Scientist: The target is a nuclear transport factor 2 family protein from Bacteroidota.

Target sequence: MSNTKTNEILTHHLTAFGNNDLDEIMKDYTEESEVLTIDGAIKGLVLIRNFFAEMFATIPTGSEFEMKQLTIAGNVAHIIWASKSKIAEIPMGSDTFLFEDDKIKTHTVVAYISYK

Starting minibinder: MTVLERAEELLEEMLKNEDVSDDMMVDLFNVLFALYAMKNMDNISKEELKKQDEKLKKVEKKFKKLQ

The predicted pose of the binder on its target:
């Protein structure tokens, strides 16, 4: 997968996230996709949708979001970010995305969340 | 054209260009995220919108120099 294609899919993902658009963000995943979290792996569209519903509740629209770093390497994207919402401060989060067949195959995420 | 519409058009152009660096993408994403946050608010700060417009102009300049 080319860097421009990886950037396109990541851009769609980040745009959908910024808009808290659950239906749109789920278009980046399949039943074979896995999200690797600090609590373990989740797989498939039902569980991944629930994960994003919880993330959008923690970081609702109108929240501050800052990207600190982006690295694109072939079919892998890596971001470091921060966020501040009415509910929580997240001084650092990190995600890595492995893309396959124009979808997210594996997504790792860790965030330091400080609830208000 | 709104600041958000200009940012979205620049994004489309930058995604087509292989010479755009990851740092330039970060700069544009941060403008977009700020604009999206304001879009979903009842009160939009004119001062904050002007700040994002100034940041967008800097990214536009950097992109023009690549071409």
């Amino acid at each position: 997968m080319s860097n421009t294609k990886t950037n396109e899919i990541l851009t769609h993902h980040l745009t959908a996230f910024g808009n808290n658009d659950l239906d749109e963000i789920m278009k980046d995943y399949t039943e074979e996709s896995e999200v690797l979290t600090i609590d373990g792996a989740i797989k498939g569209l039902v569980l991944i949708r629930n994960f994003f519903a919880e993330m959008f509740a923690t970081i609702p629209t109108g929240s501050e979001f800052e990207m600190k770093q982006l690295t694109i390497a072939g079919n892998v994207a890596h971001i470091i970010w921060a966020s501040k919402s009415k509910i929580a401060e997240i001084p650092m989060g990190s995600d890595t995305f492995l893309f396959e067949d124009d979808k997210i195959k594996t997504h790792t995420v860790v965030a330091y969340i400080s609830y208000k | 054209m709104t600041v958000l519409e200009r940012a979205e058009e620049l994004l489309e152009e930058m995604l087509k260009n292989e010479d755009v660096s990851d740092d330039m993408m970060v700069d544009l994403f941060n403008v977009l995220f700020a604009l999206y946050a304001m879009k979903n608010m009842d009160n939009i700060s004119k001062e904050e919108l002007k700040k994002q417009d100034e940041k967008l102009k800097k990214v536009e300049k950097k992109f023009k120099k690549l071409q």

The structures are modelled, and every effect on binding is a prediction drawn from them, not a measurement.

The first candidate is V26D+F29Q. What do those binder residues touch?

Colleague: Both sit on helix 2. Val26 meets the target's Met67, Gln69 and Leu70, and Phe29 its Thr11, Leu14, Met67 and Leu70. The pair is predicted to destabilize the complex severely, leaving no reliable pose. Polar groups probably suit this greasy patch poorly, though neither swap can be blamed alone.

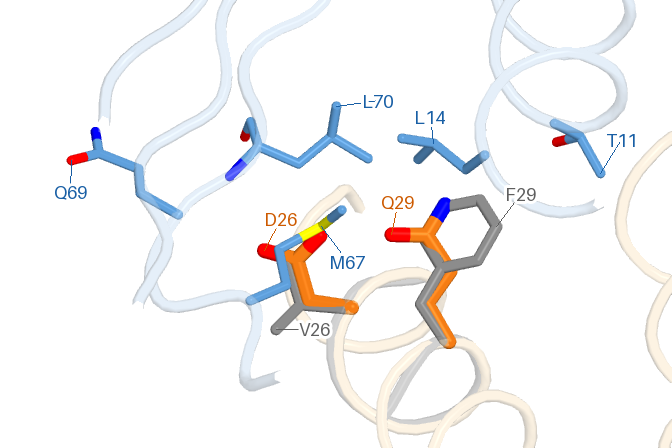
V26D+F29Q laid onto the earlier pose by target Thr11, Leu14, Met67, Gln69 and Leu70, with old side chains gray, new ones orange and target residues blue. Each close-up shows one of several predicted models, with close polar atoms joined by dashes; only those that persist from model to model count as bonds in the text.

Scientist: What about F33A?

Colleague: Binder Phe33, on helix 2, lies against target Leu14, Phe65 and Met67. Alanine is predicted to be very damaging. The binder has no convincing placement, presumably because a methyl cannot fill the ring's hydrophobic space.

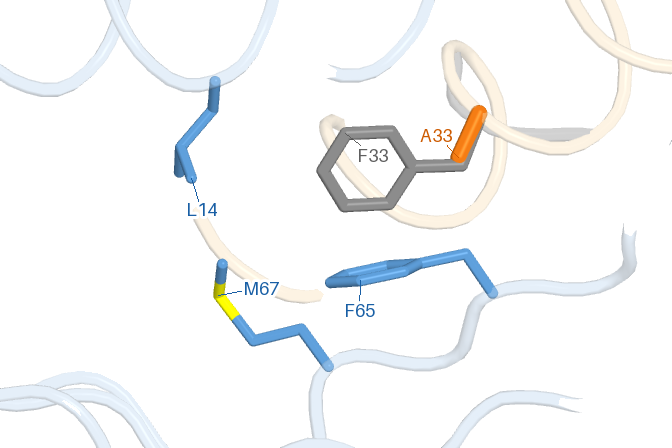
F33A overlaid on the earlier pose, with target Leu14, Phe65 and Met67.

Scientist: And A37G, further along that helix?

Colleague: Ala37 rests against target Gly62. Glycine comes out ahead in the prediction and enters the template, the design that later swaps build on. It only grazes target Thr61 and Gly62, but binder Phe33 now reaches target Gly18, and binder Tyr36 reaches Gly18 and Asn19. Losing the methyl may let the helix settle closer.

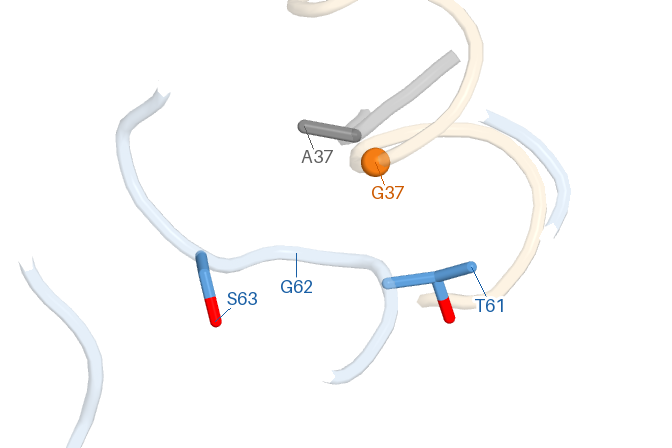
A37G beside target Thr61, Gly62 and Ser63.

Scientist: What does K65A do?

Colleague: Binder Lys65, on helix 3, has no lasting contact with the target. The swap is predicted to be neutral, and the template stays. Alanine makes no contact either.

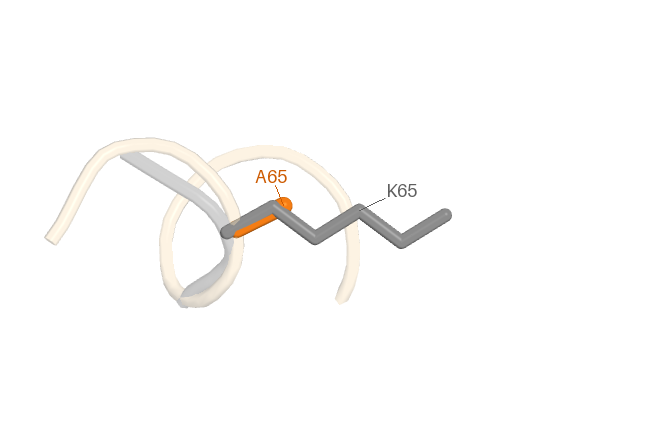
K65A, with no target residue near enough to draw.

Scientist: How does F29T+F33M+Y36R+N43D fare?

Colleague: Binder Phe29 touches target Thr11, Leu14 and Leu70; Phe33 touches Leu14, Gly18, Phe65 and Met67; and Tyr36 touches Thr15, Gly18 and Asn19. Asn43, in a binder loop, has no steady partner. The candidate underperforms badly in silico, with no trustworthy pose. Removing these rings together probably strips away too much packing.

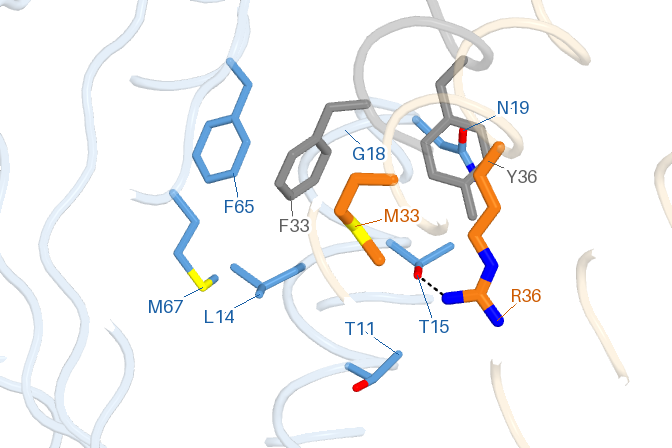
F33M and Y36R with target Thr11, Leu14, Thr15, Gly18, Asn19, Phe65 and Met67.

Scientist: And K62A?

Colleague: Binder Lys62, on helix 3, stays clear of the target. The swap is predicted to bind worse. Alanine stays clear too, so contacts don't explain it.

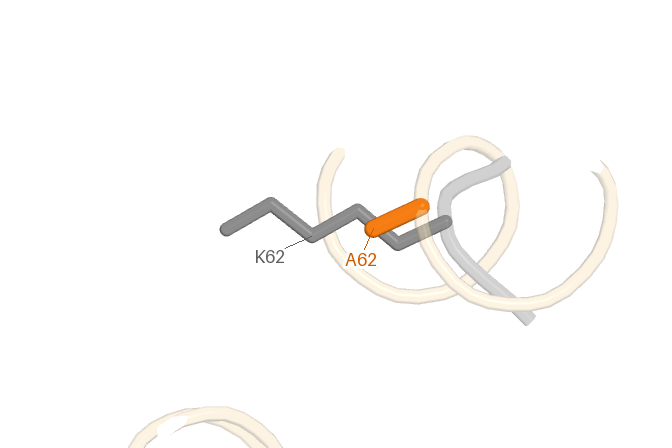
K62A, with no target residue within drawing range.

Scientist: What happens with D22I+M41T?

Colleague: On helix 2, Asp22 touches target Leu70 and hydrogen-bonds to the backbone of Ile72, while Met41 has no regular partner. The pair is predicted to stabilize the complex and joins the template. Ile22 lies against both Leu70 and Ile72, a plausible hydrophobic match, and Thr41 meets target Thr61. Binder Asn30 gains target Glu66, Val26 loses Gln69, and Asn40 replaces Lys39 in bonding to target Asn19. Either swap could carry the benefit.

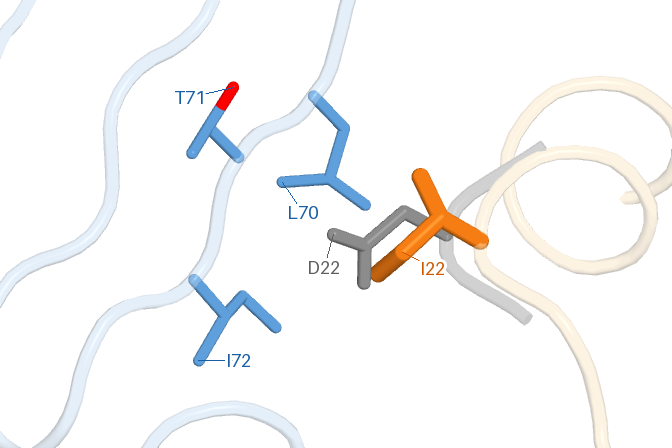
D22I with target Leu70, Thr71 and Ile72.

Scientist: How about M25E+N30M, on the same helix?

Colleague: Met25 brushes target Asn7, Thr11 and Leu70. Asn30 touches target Glu66 and Met67 and hydrogen-bonds to the latter's backbone. This candidate comes out far behind in the prediction, without a dependable pose. Methionine cannot replace the amide's bond, and glutamate brings charge near Leu70; either might matter.

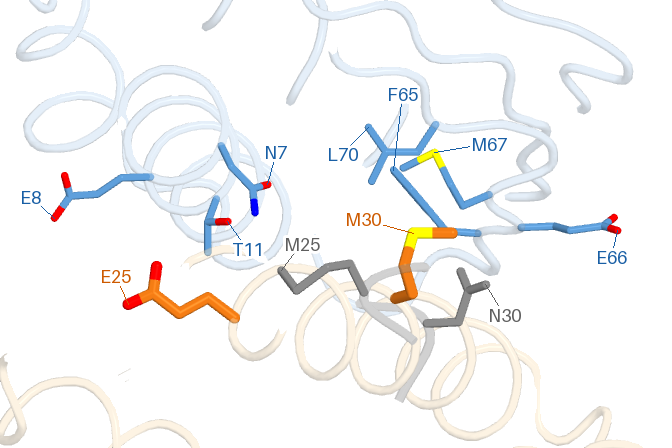
M25E+N30M with target Asn7, Glu8, Thr11, Phe65, Glu66, Met67 and Leu70.

Scientist: What does Y36R do alone?

Colleague: Binder Tyr36 spans target Thr15, Gly18 and Asn19. Arginine is predicted to bind much worse. It keeps only Thr15. Binder Phe29 gains target Leu70, but Ile22 loses Ile72 and Asn40 loses its bond to Thr61. In this template, the flat ring seems to seat the helix better.

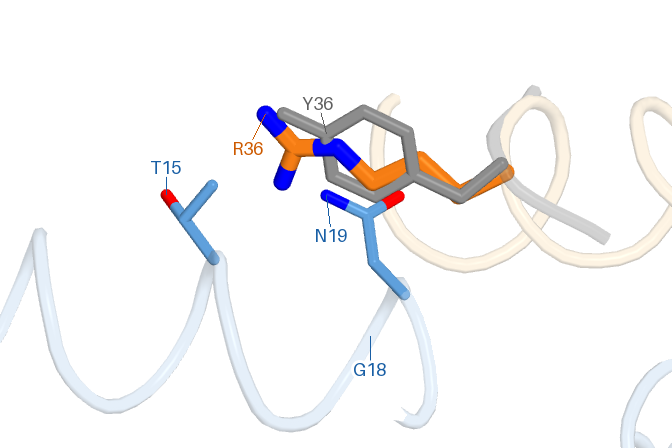
Y36R with target Thr15, Gly18 and Asn19.

Scientist: And M25V+N40P?

Colleague: Binder Met25 makes only glancing contacts, while Asn40, late in helix 2, hydrogen-bonds to target Asn19 and Thr61. The pair is predicted to be highly damaging, and no credible pose emerges. Proline cannot make those bonds and tends to disrupt helices, though valine may contribute.

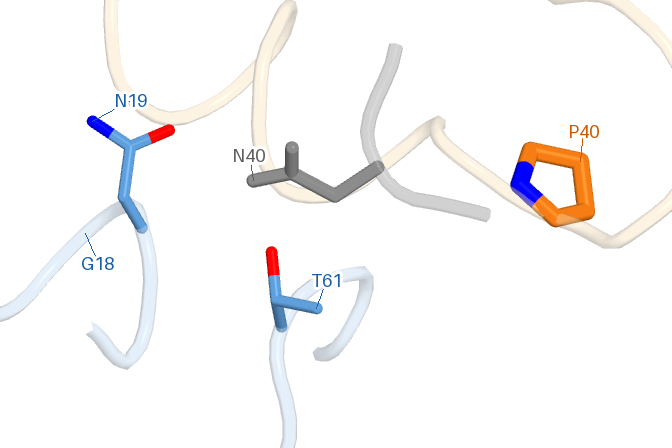
N40P superimposed on the earlier pose, with target Gly18, Asn19 and Thr61.

Scientist: What about N40G?

Colleague: That removes the same amide from between target Asn19 and Thr61. It underperforms in silico. Glycine merely skims target Thr61 and Gly62. Binder Lys39 bonds to Asn19 instead, but Phe33 loses target Gly18 and Thr41 loses Thr61. The amide probably helps pin down this end of the helix.

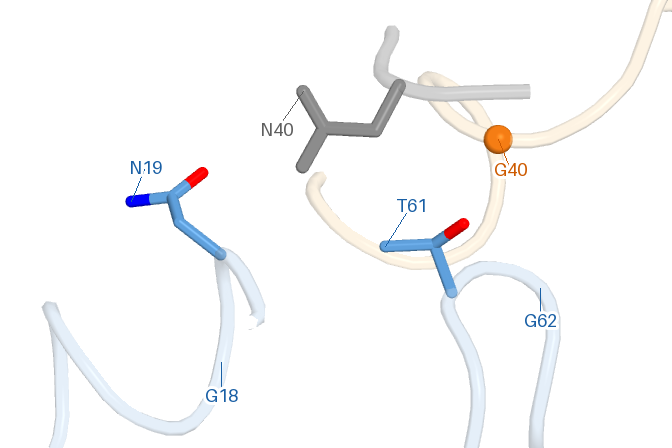
N40G with target Gly18, Asn19, Thr61 and Gly62.

Scientist: Take L11F+L15V+N30D+N40G.

Colleague: On binder helix 1, Leu11 touches target Thr11, and Leu15 touches Asn7 and Thr11. Binder Asn30 bonds to the target's Met67 backbone, and Asn40 to Asn19 and Thr61. The set is predicted to destabilize the complex greatly, and its placement is uncertain. Losing both amides while reshaping helix 1 may be too much.

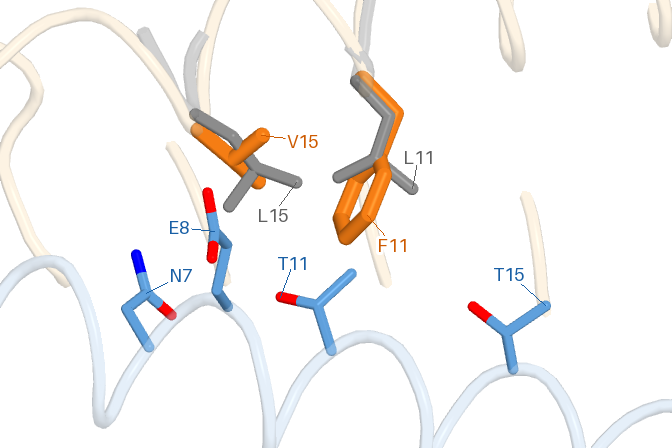
L11F and L15V laid onto the earlier pose, with target Asn7, Glu8, Thr11 and Thr15.

Scientist: How does L11V+Y36V do?

Colleague: Binder Leu11 sits against target Thr11, and Tyr36 covers Thr15, Gly18 and Asn19. The prediction puts this candidate far behind. Val11 hardly reaches Thr11, and Val36 holds only Asn19. Binder Leu15 gains target Glu8, while Phe33 loses Met67. Both valines may simply be too short.

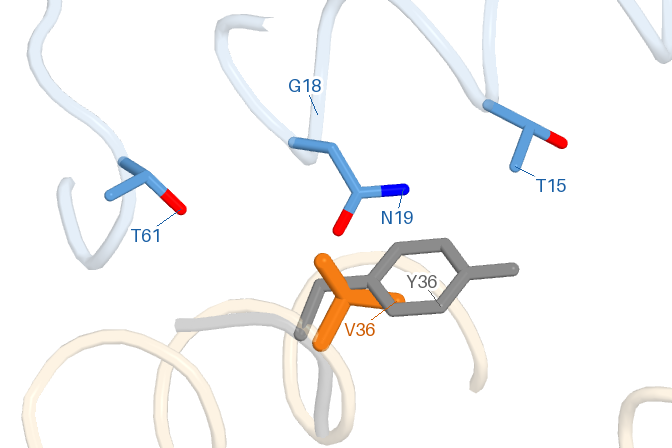
Y36V with target Thr15, Gly18, Asn19 and Thr61.

Scientist: And L11F by itself?

Colleague: Again the binder leucine facing target Thr11 changes. The swap is predicted to bind much worse. The ring still meets Thr11, but binder Leu15 trades that residue for Glu8, and Phe33 loses target Leu14 and Met67. The extra bulk probably pushes its neighbours out of position.

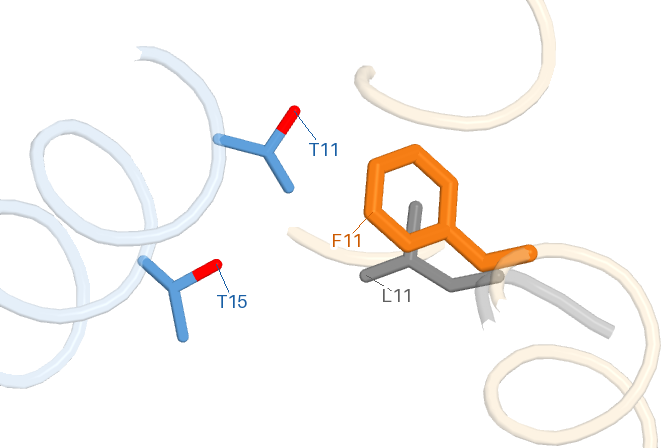
L11F with target Thr11 and Thr15.

Scientist: What of L15F+E18A+V26Y+Y36N?

Colleague: Binder Leu15 touches target Asn7 and Thr11, and Glu18, in a loop, grazes Thr4. Binder Val26 meets target Met67 and Leu70, and Tyr36 meets Thr15, Gly18 and Asn19. The candidate underperforms heavily in silico and finds no settled pose. Crowding at 15 and 26 or lost coverage at 36 could be responsible.

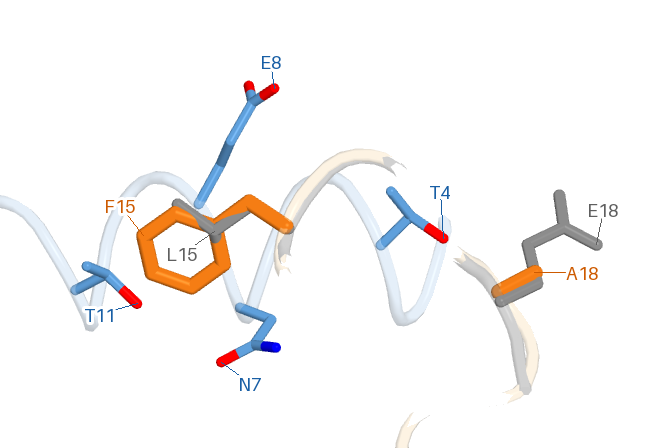
L15F and E18A overlaid on the earlier pose, with target Thr4, Asn7, Glu8 and Thr11.

Scientist: What does F33N do?

Colleague: The binder's ring sits among target Leu14, Gly18, Phe65 and Met67. Asparagine is predicted to be very damaging. It keeps only Phe65. Binder Phe29 trades target Thr11 for Phe65, Tyr36 loses Gly18, and Thr41 loses Thr61. As with alanine, a small side chain apparently leaves this hydrophobic site underfilled.

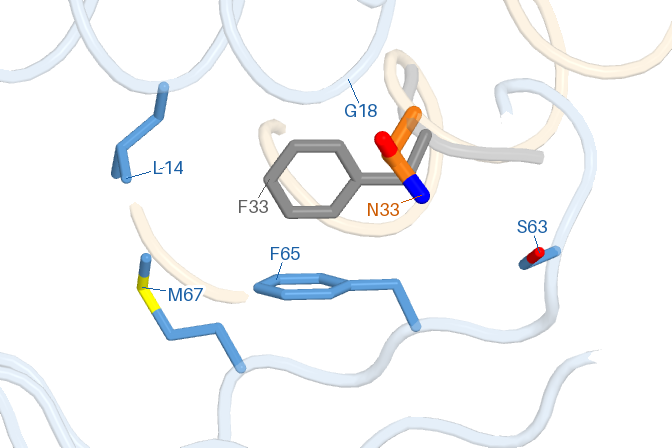
F33N with target Leu14, Gly18, Ser63, Phe65 and Met67.

Scientist: And E18P+I22L+V26E+K39Y?

Colleague: Binder Glu18 skims target Thr4, Ile22 touches Leu70 and Ile72, Val26 touches Met67 and Leu70, and Lys39 has no steady partner. The set is predicted to be tolerated, with no real gain, so the template stays. Pro18 and Tyr39 make no lasting contact. Leu22 adds target Thr71, while Glu26 adds Gln69 and bonds to the Leu70 backbone. Binder Phe29 gains target Leu70, and Phe33 loses Met67. Glutamate may be long enough to pack while its charged tip finds a partner.

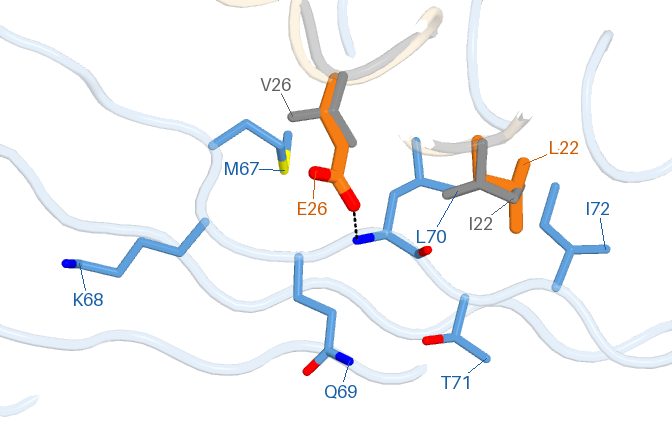
I22L and V26E with target Met67, Lys68, Gln69, Leu70, Thr71 and Ile72.

Scientist: How about L15V+F29L+F33Y+Y36K?

Colleague: Binder Leu15 meets target Asn7 and Thr11, and Phe29 meets Thr11, Leu14 and Met67. Phe33 fills the site by target Leu14 and Phe65, and Tyr36 spans Thr15, Gly18 and Asn19. The candidate is predicted to bind far worse. Val15 shifts to Glu8 and Thr11, and Leu29 only brushes Leu14 and Leu70. Tyr33 bonds to the Leu14 backbone and Lys36 to Asn19, but binder Val26, Asn30 and Asn40 all shed contacts. The new bonds seemingly cannot repay the lost packing.

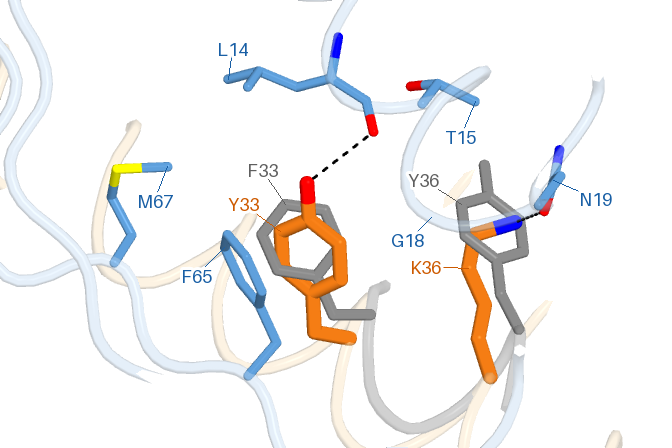
F33Y and Y36K with target Leu14, Thr15, Gly18, Asn19, Phe65 and Met67.

Scientist: And F29T+Y36R+K46E+K62A?

Colleague: Binder Phe29 touches target Thr11, Leu14 and Met67, and Tyr36 touches Thr15, Gly18 and Asn19. Lys46 and Lys62, on helix 3, stay off the target. The combination is predicted to be advantageous and becomes the template. Thr29 keeps Met67, Arg36 lies against Thr15 and now hydrogen-bonds to it, and Glu46 and Ala62 make no steady contact. Binder Met25 gains target Asn7, while Phe33 loses Met67.

Y36R and K62A each fell behind alone, so context seems to matter, and contacts don't fully explain the gain. The earlier candidate with F29T and Y36R also replaced Phe33, which this one keeps, but it differed elsewhere too.

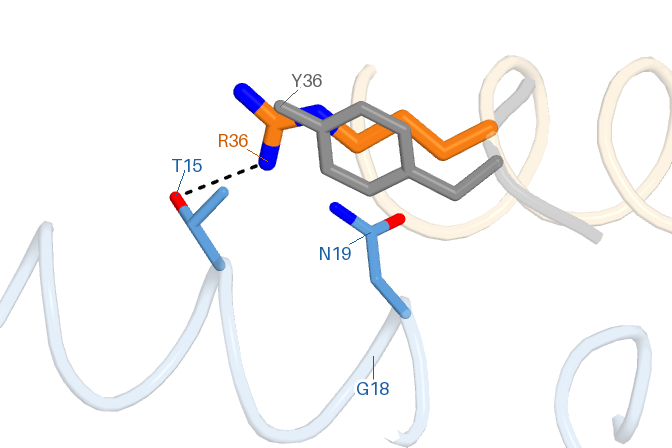
Y36R with target Thr15, Gly18 and Asn19.

Scientist: Which design is best overall?

Colleague: That one, carrying D22I+F29T+Y36R+A37G+M41T+K46E+K62A. It is predicted to bind far better than the start, with a confidently modelled interface.

Final sequence: MTVLERAEELLEEMLKNEDVSIDMMVDLTNVLFALRGMKNTDNISEEELKKQDEKLKKVEKAFKKLQ

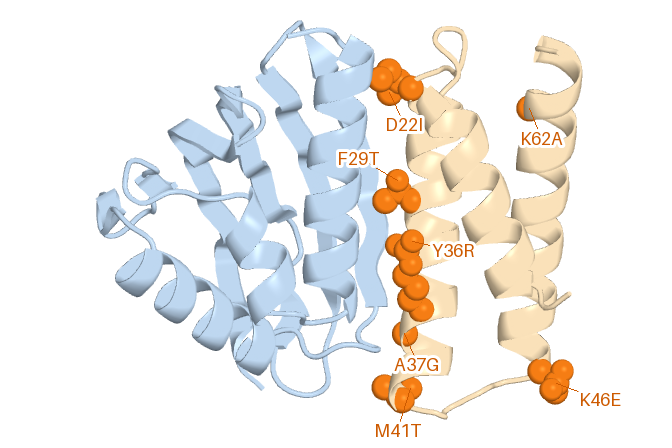
The final complex, with the target pale blue, the binder pale orange and side chains that differ from the start as orange spheres.

Scientist: So what does this target want from a binder?

Colleague: The predictions favor an interface carried by helix 2, with Phe33 as a large hydrophobic anchor against target Leu14, Gly18 and Phe65. Binder Ile22 and Val26 cover the target's Met67, Leu70 and Ile72, though leucine at 22 and glutamate at 26 are tolerated in combination. On helix 1, the predictions favor leucines at 11 and 15, facing target Thr11.

They also favor binder Asn30 bonding to the target's Met67 backbone, Asn40 bonding to Asn19 and Thr61, and glycine at 37 beside the target's loop, with Thr41 nearby. Positions 29 and 36 work either as phenylalanine and tyrosine or as threonine and arginine, the latter pair only in the final combination.

The predictions argue against small residues at 33, a bulky ring at 11, removing the amide at 40, and judging a combination by its separate swaps.